# Mutating a minibinder against a Flavobacterium lipocalin

The target, a lipocalin family protein from Flavobacterium: MKKIIVLILFVSLGCSDSEDNSNGLMMNKIVGDWKLVGYYDDEEDPETGLNYHTVENGFETTFRQNKTFETTFIPSGTYSGKFNIANDSILTFNYATTPSGISNPERFKILILNDNVLEYVAPGAIFGPQLRLEKINNP

The starting binder, 81 residues long: GIKEKKVTKKLSDGSTLYLKARYDTDSGLLDVLLYHKRKEGDMIYFVSTKDPNFFYNSLFFKALPEEGKKIAEKLIEEVMS

Folding the sequences together gives this model.
């Protein structure tokens, strides 16, 4: 991909391959336990007037360093499989057993990932919800 | 064209159900957002599908109380009519 390599254009920047480290950085940030705390959509919450909607008892997802995940859906069932992050933005879930009503693989575009917040949305969904998860501290 | 309908209803068990359905007659896509707020846990689900049975067969639809299932079926029938 010329892309990056245009590099050959060498970027005097010397660190033109800094993006080679970004998947590692995203892995360092995403590994852990996460809980859904809210979602955004195109409708206002009637109590607040905001397009953000708080979720009090949302689902939980664990991402592990070995690229496995586990999600406990409410109301029922723990599902697991492998995940991948491509191009620093595409989160893919490959479920070992496909939950009914979910595409497998299931893909999302990551919009925010830092040490405490993960937000993602279905790619191409103009009106589908953007989900917000926050990292859980387990003692 | 686009047809869109939504409903918010407090169910007889005290839970709150929010549904939004959107049907694009040009693409044939049905979008459903389901949010079911319950004491034992909030369920949120979004699907975009050309086949409503993908939603009706989902574990999220199946987990709704019967009152909630009827609301969802009516809403989807209305937007796809």

The binder's four-stranded sheet meets acidic loop residues (target Asp41, Asp42 and Glu43), a hydrophobic patch around target Tyr39, and the target's Ala125–Pro129 loop. Its fourth strand and short helices reach target Phe73–Pro75 and Pro99–Ile102.

Every structure and outcome here is a computed prediction, not a laboratory measurement. Each mutant is built on and compared with the baseline, the best design so far. Residues are the binder's unless marked as the target's.

## 1. Tyr45Phe/Val47Arg

The Tyr45Phe/Val47Arg mutant shows greatly reduced predicted binding. In strand 4, Tyr45 packs against target Gly101 and hydrogen-bonds to its backbone, whereas Phe, lacking the hydroxyl, only grazes it. Arg47 adds a hydrogen bond to target Ser103, but Met43 leaves target Ile74 and Pro75.

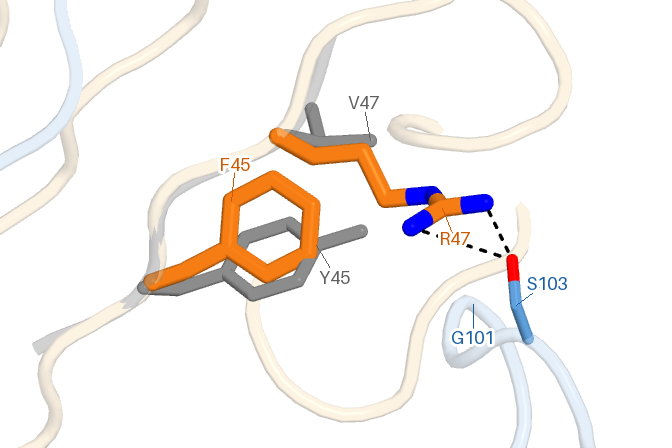
Tyr45Phe/Val47Arg near target Gly101 and Ser103, with old side chains gray, new ones orange and target residues blue. Throughout, dashed lines are the polar contacts of just the one model drawn; the description keeps to bonds found in a majority of the models.

## 2. Asp42Lys/Met43Val

This form is predicted to grip the target far less tightly. The loop residue Asp42 hydrogen-bonds to the backbone of target Glu56 and Asn57; Lys bonds to that of target Thr54 instead. Next door in strand 4, the shorter Val43 largely gives up methionine's packing against target Ile74 and Pro75. Either loss could matter.

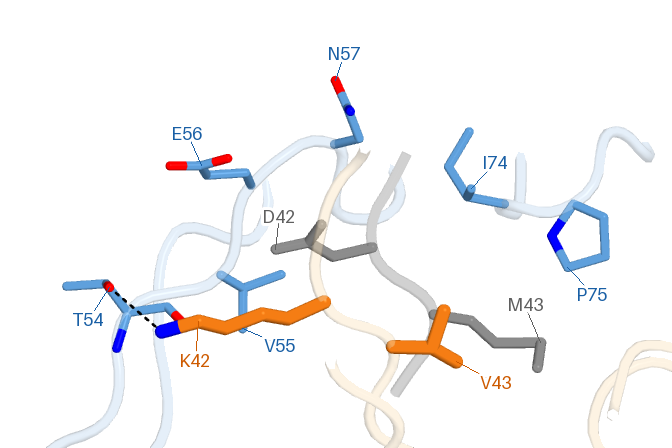
Asp42Lys/Met43Val beside target Thr54–Asn57, Ile74 and Pro75.

## 3. Asn57Gln/Ser58Glu

Asn57Gln/Ser58Glu is likely a much looser binder than the baseline. At position 57, in helix 1, the backbone hydrogen bond to target Ser100 disappears. Glu58, in the following loop, packs against target Gly101 while Tyr45 and Phe54 cease to, suggesting that it displaces better partners.

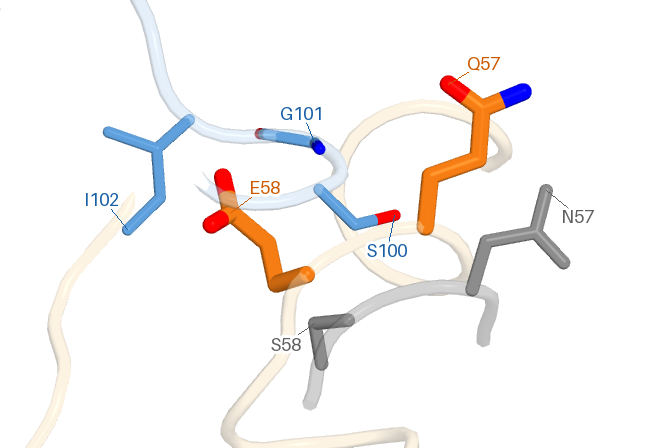
Asn57Gln/Ser58Glu beside target Ser100, Gly101 and Ile102.

## 4. Tyr45Phe/Phe54Met

The predicted effect on binding is unfavorable. Phe45 again lacks the bond to target Gly101. In helix 1, Phe54 lies across target Gly101 and Ile102, but the flexible Met turns to target Ile4. Both mutations thus withdraw contact from the same loop.

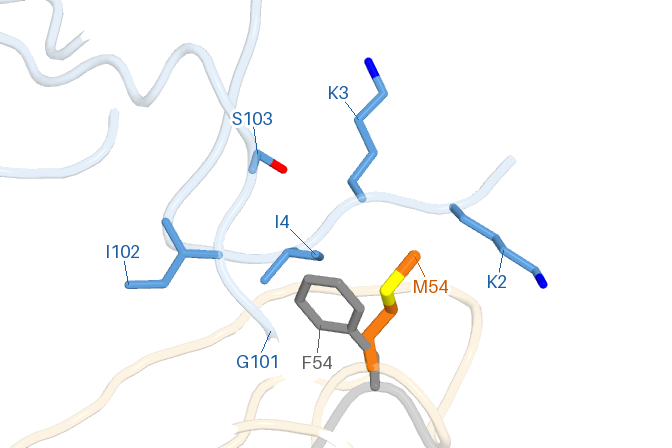
Phe54Met with target Ile4 and Gly101–Ser103.

## 5. Tyr45Leu/Phe54Leu

This mutant shows sharply reduced binding in the model. Leu45 finds no lasting partner, Leu54 keeps target Gly101 but not Ile102, and Phe60 also loses target Ile102. Glycine leaves the backbone exposed, and flat rings probably cover it better than branched side chains do.

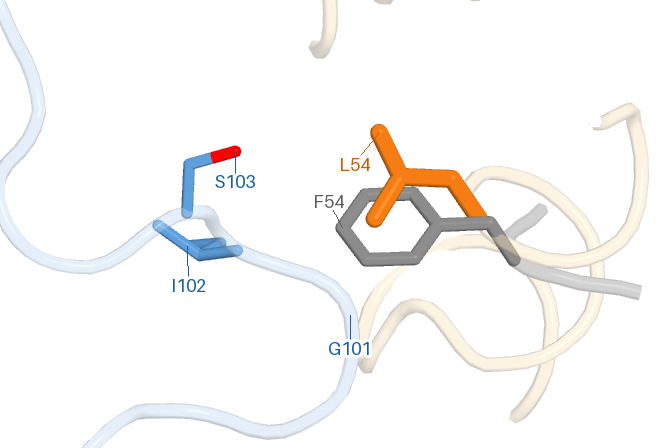
Phe54Leu beside target Gly101–Ser103.

## 6. Asp42Glu/Leu59Lys

The Asp42Glu/Leu59Lys form is expected to hold the target much less tightly. Glu42 keeps the backbone bonds but brings its charge close to target Glu56. In helix 2, Lys59 retains target Tyr79 and Ser100 yet loses leucine's packing against target Pro99. Charge repulsion and poorer nonpolar packing are both plausible costs.

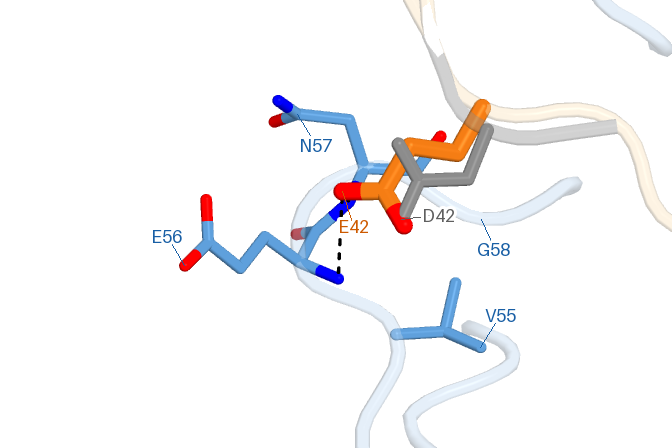
Asp42Glu beside target Val55–Gly58.

## 7. Arg38Tyr/Tyr45Phe

Arg38Tyr/Tyr45Phe is likely looser than the baseline. The loop residue Arg38 only brushes the target, and Tyr makes no persistent contact. Phe45 still packs against target Gly101 but cannot hydrogen-bond to it. Every Phe45 mutant fares worse, which points to the hydroxyl, although none tests it alone.

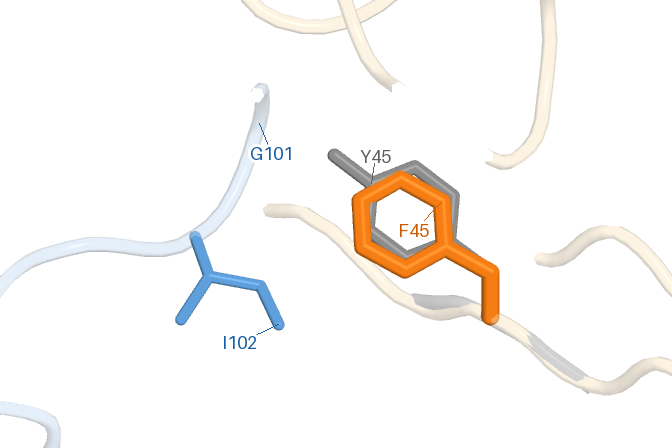
Tyr45Phe beside target Gly101 and Ile102.

## 8. Met43Phe/Phe60Gln

This pair is computed to be unfavorable for binding. Phe43 preserves the packing against target Ile74 and Pro75. In helix 2, however, polar Gln60 abandons target Phe73 and Ile102, the hydrophobic partners of Phe60, making it the likelier cause.

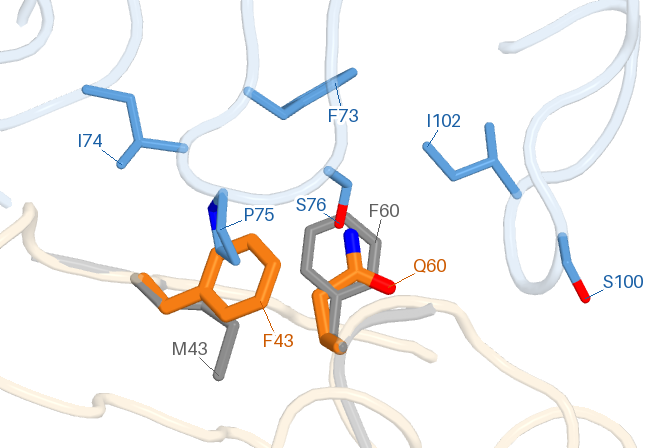
Met43Phe/Phe60Gln with target Phe73–Ser76, Ser100 and Ile102.

## 9. Met43Ile/Ser58Pro

The mutant shows greatly reduced predicted binding. The model cannot place it reliably on the target, so contacts offer no explanation. Ile branches close to the backbone and Pro restricts backbone shape; either might disturb the fit.

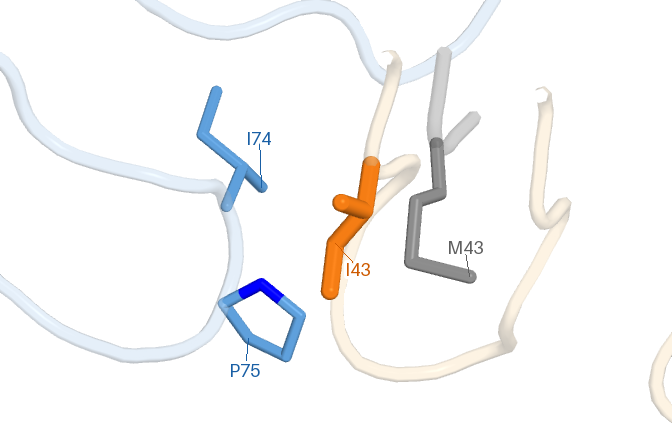
Met43Ile near target Ile74 and Pro75.

## 10. Tyr35His/Phe60Tyr

This form is predicted to grip the target more tightly, and it becomes the baseline. In strand 3, Tyr35 packs against target Tyr39 and Val55 and bonds to the backbone of target Thr54. The smaller His keeps only target Tyr39, now with a hydrogen bond as well as packing. Tyr60 holds target Ile102 but loses target Phe73. Elsewhere, Arg38 settles against target Pro75, and Asp42 shifts its backbone pairing to target Glu56. The new histidine bond may explain the gain, but the mutations are not separated.

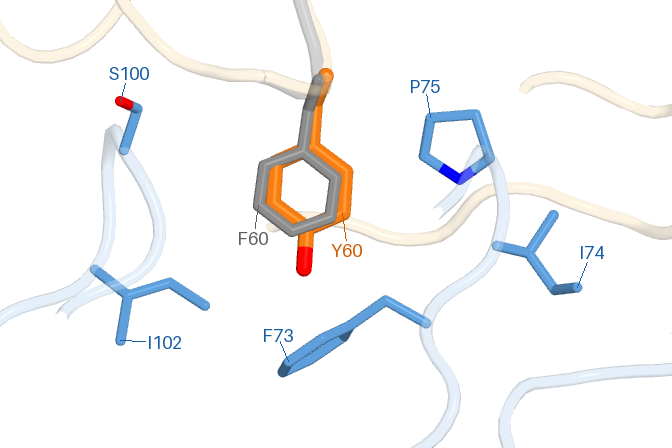
Phe60Tyr with target Phe73–Pro75, Ser100 and Ile102.

## 11. Ile44Leu/Ser58Thr

Ile44Leu/Ser58Thr is likely on par with the baseline and is not kept. In strand 4, Leu44 retains target Leu36 and Tyr39 while losing target Val55. Thr58, like Ser, only skims target Ser100 and Gly101. Both mutations conserve side-chain character, which probably explains the tolerance.

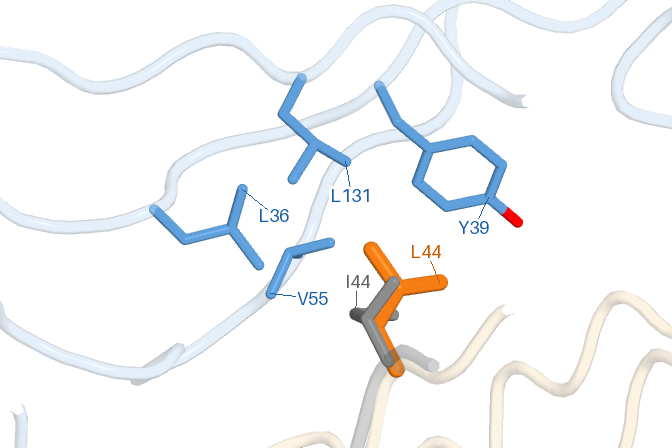
Ile44Leu with target Leu36, Tyr39, Val55 and Leu131.

## 12. Asp42Glu/Ser58Ala

The expected effect on binding is unfavorable. Glu42 keeps aspartate's contacts and adds a backbone bond to target Asn57, while Ala58 remains as peripheral as Ser. Arg38 slips off target Pro75, but the contacts do not clearly explain the decline.

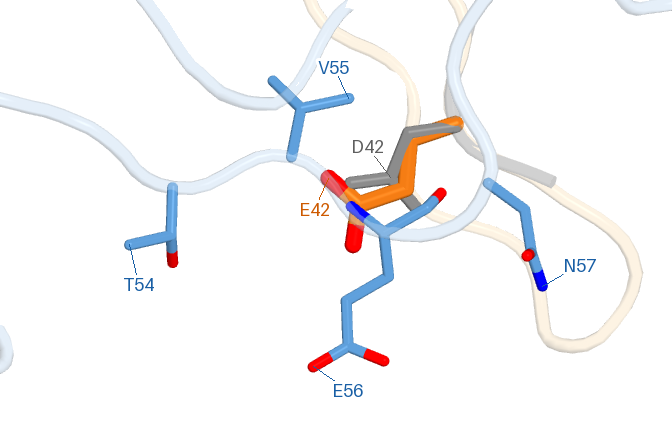
Asp42Glu beside target Thr54–Asn57.

## 13. Met43Leu/Ser58Pro

This mutant shows much weaker modelled binding. Leu43 reaches target Pro75 but not Ile74, and Phe54 loses target Ile102. Pro58 hardly meets the target, yet both mutants carrying it fare badly. Backbone strain is a possible reason, though both also replace Met43.

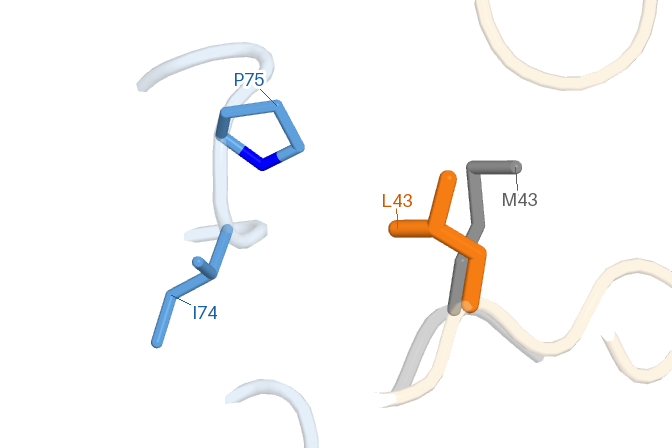
Met43Leu beside target Ile74 and Pro75.

## 14. Arg22Met/Arg38Phe

The Arg22Met/Arg38Phe form is predicted to grip about as tightly, and the baseline stands. In strand 2, Met22 gives up arginine's salt bridge to target Asp42 but packs against target Ile126 as well as Phe127. Phe38 adds target Ile74 to its contact with target Pro75. Extra nonpolar packing may offset the lost charge pair.

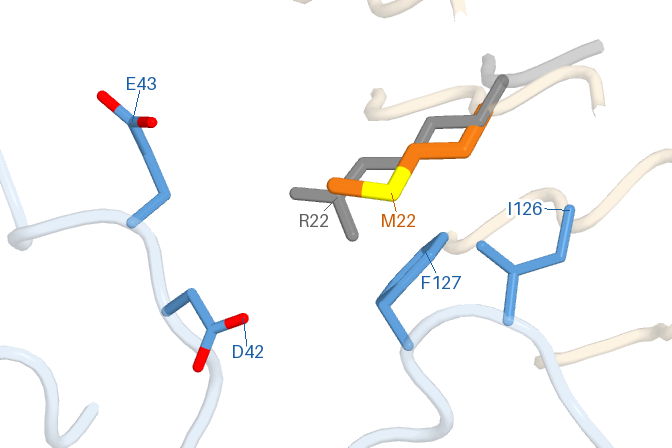
Arg22Met with target Asp42, Glu43, Ile126 and Phe127.

## 15. Thr8Tyr/Tyr60Phe

Thr8Tyr/Tyr60Phe is likely tighter than the baseline and replaces it, with His35 retained. In strand 1, Thr8 has no stable contact, whereas the longer Tyr packs against target Pro46 and Glu47 and hydrogen-bonds to the latter. Restored Phe60 regains target Phe73, and Tyr18 now packs against target His53. Either the wider interface or the recovered aromatic contact could account for the gain.

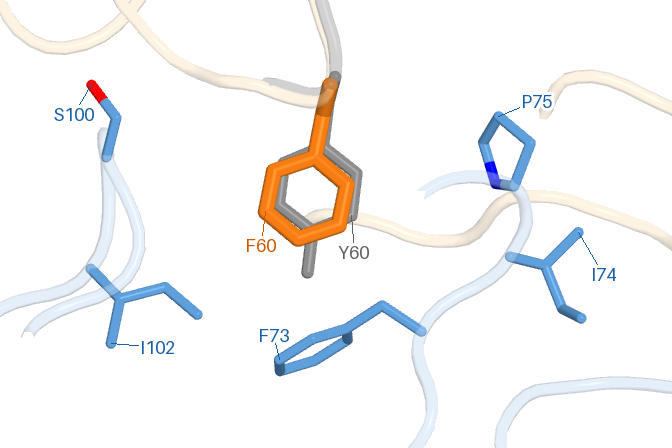
Tyr60Phe with target Phe73–Pro75, Ser100 and Ile102.

## 16. Tyr8Phe/Val47Ser

The predicted effect is neutral, so neither mutation is kept. Phe8 loses the bond to target Glu47 but packs against target Pro46 and His53, suggesting that the ring matters more than the hydroxyl here. Val47 only grazes target Gly101, so little is lost when Ser makes no regular contact.

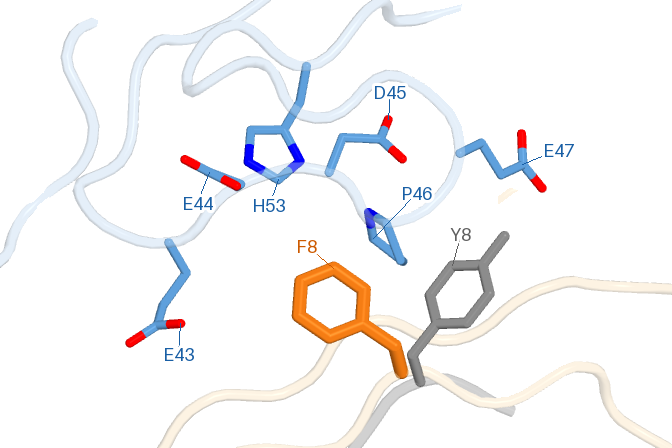
Tyr8Phe with target Glu43–Glu47 and His53.

## 17. Arg22Lys/Asn57Asp

This mutant shows essentially unchanged predicted binding and is set aside. Lys22 preserves the salt bridge to target Asp42 and the packing against target Phe127, adding target Ile126. Asp57 recovers the backbone bond to target Ser100, absent in the baseline, without evident benefit.

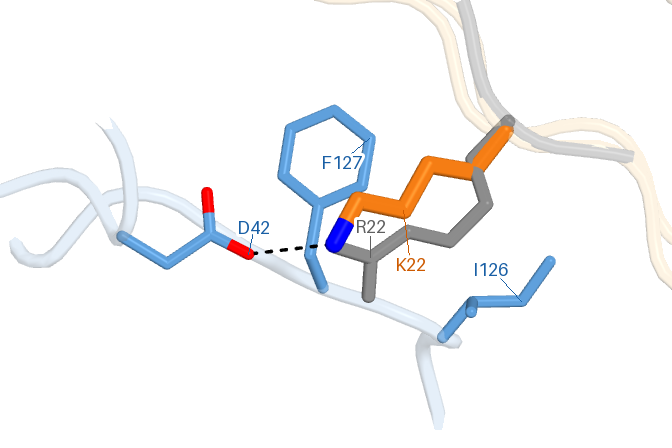
Arg22Lys with target Asp42, Ile126 and Phe127.

## 18. Ser58Lys/Leu59Asn

This form is expected to grip far less tightly. Leu59 packs against target Ser76, Tyr79 and Pro99 and bonds through its backbone to target Ser100. Neither Asn59 nor Lys58 holds any contact, and Tyr45 loses its bond to target Gly101. As with Lys59, a polar side chain seems a poor substitute for leucine.

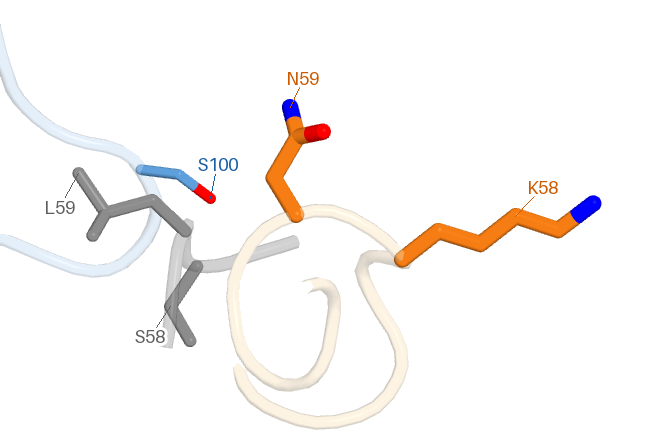
Ser58Lys/Leu59Asn near target Ser100, with the old binder laid onto the new pose.

## 19. His35Asn/Ile44Phe

His35Asn/Ile44Phe likely matches the baseline, which stays in place. Asn35 packs against target Tyr39 without histidine's hydrogen bond. The larger Phe44 keeps target Leu36 and Tyr39 and exchanges target Val55 for Pro129 and Leu131. Either the lost bond is dispensable or the wider packing compensates.

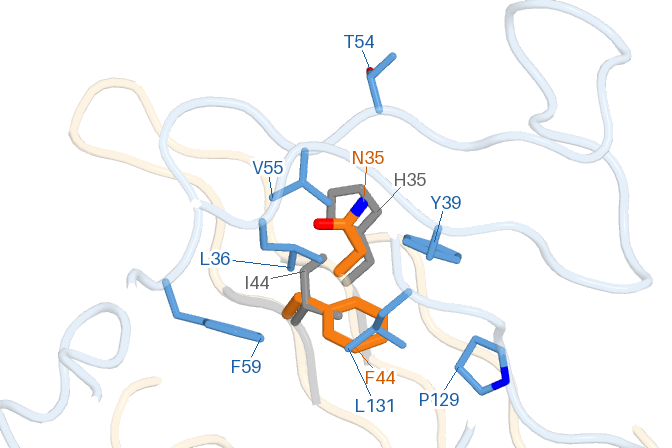
His35Asn/Ile44Phe with target Leu36, Tyr39, Val55, Pro129 and Leu131.

## The final design

The best design is mutant 15: GIKEKKVYKKLSDGSTLYLKARYDTDSGLLDVLLHHKRKEGDMIYFVSTKDPNFFYNSLFFKALPEEGKKIAEKLIEEVMS

It differs from the start by Thr8Tyr/Tyr35His, since position 60 has returned to Phe. Its predicted binding is far better than the starting design's, and the interface is modelled with confidence.

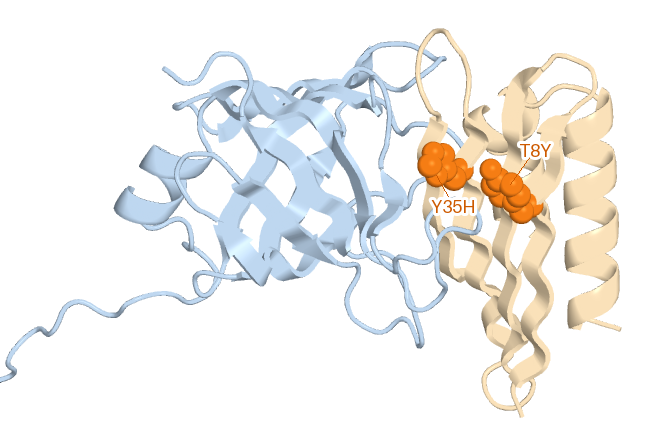
The final complex, with the target pale blue, the binder pale orange and side chains that differ from the start as orange spheres.

## What this target wants

Because the mutations come in pairs, preferences at single positions are inferences. The predictions favor close, largely aromatic coverage of the target's Pro99–Ile102 loop and the neighboring target Phe73 and Tyr79. This means Tyr45 with its hydroxyl, Phe54, nonpolar Leu59 and an aromatic ring at 60, where the best design has Phe. They also favor Asp42 along the backbone of target Glu56, and Met43 spanning target Ile74 and Pro75.

The best design adds His35 against target Tyr39 and a ring at position 8 against target Pro46, where Tyr or Phe appears to serve. Position 44 accepts Ile, Leu or Phe, and position 22 accepts the long side chains of Arg, Lys or Met beside target Phe127. Lys6 and Lys20 pair with the target's acidic loop, but are untested.

The predictions argue against removing the rings at 45 and 54, placing Lys or Asn at 59 or Gln at 60, lengthening Asp42, or using branched aliphatic residues at 43. Position 58 is best left as Ser or Thr: although it scarcely contacts the target, every mutant with Pro or a charged residue there is predicted to bind far worse.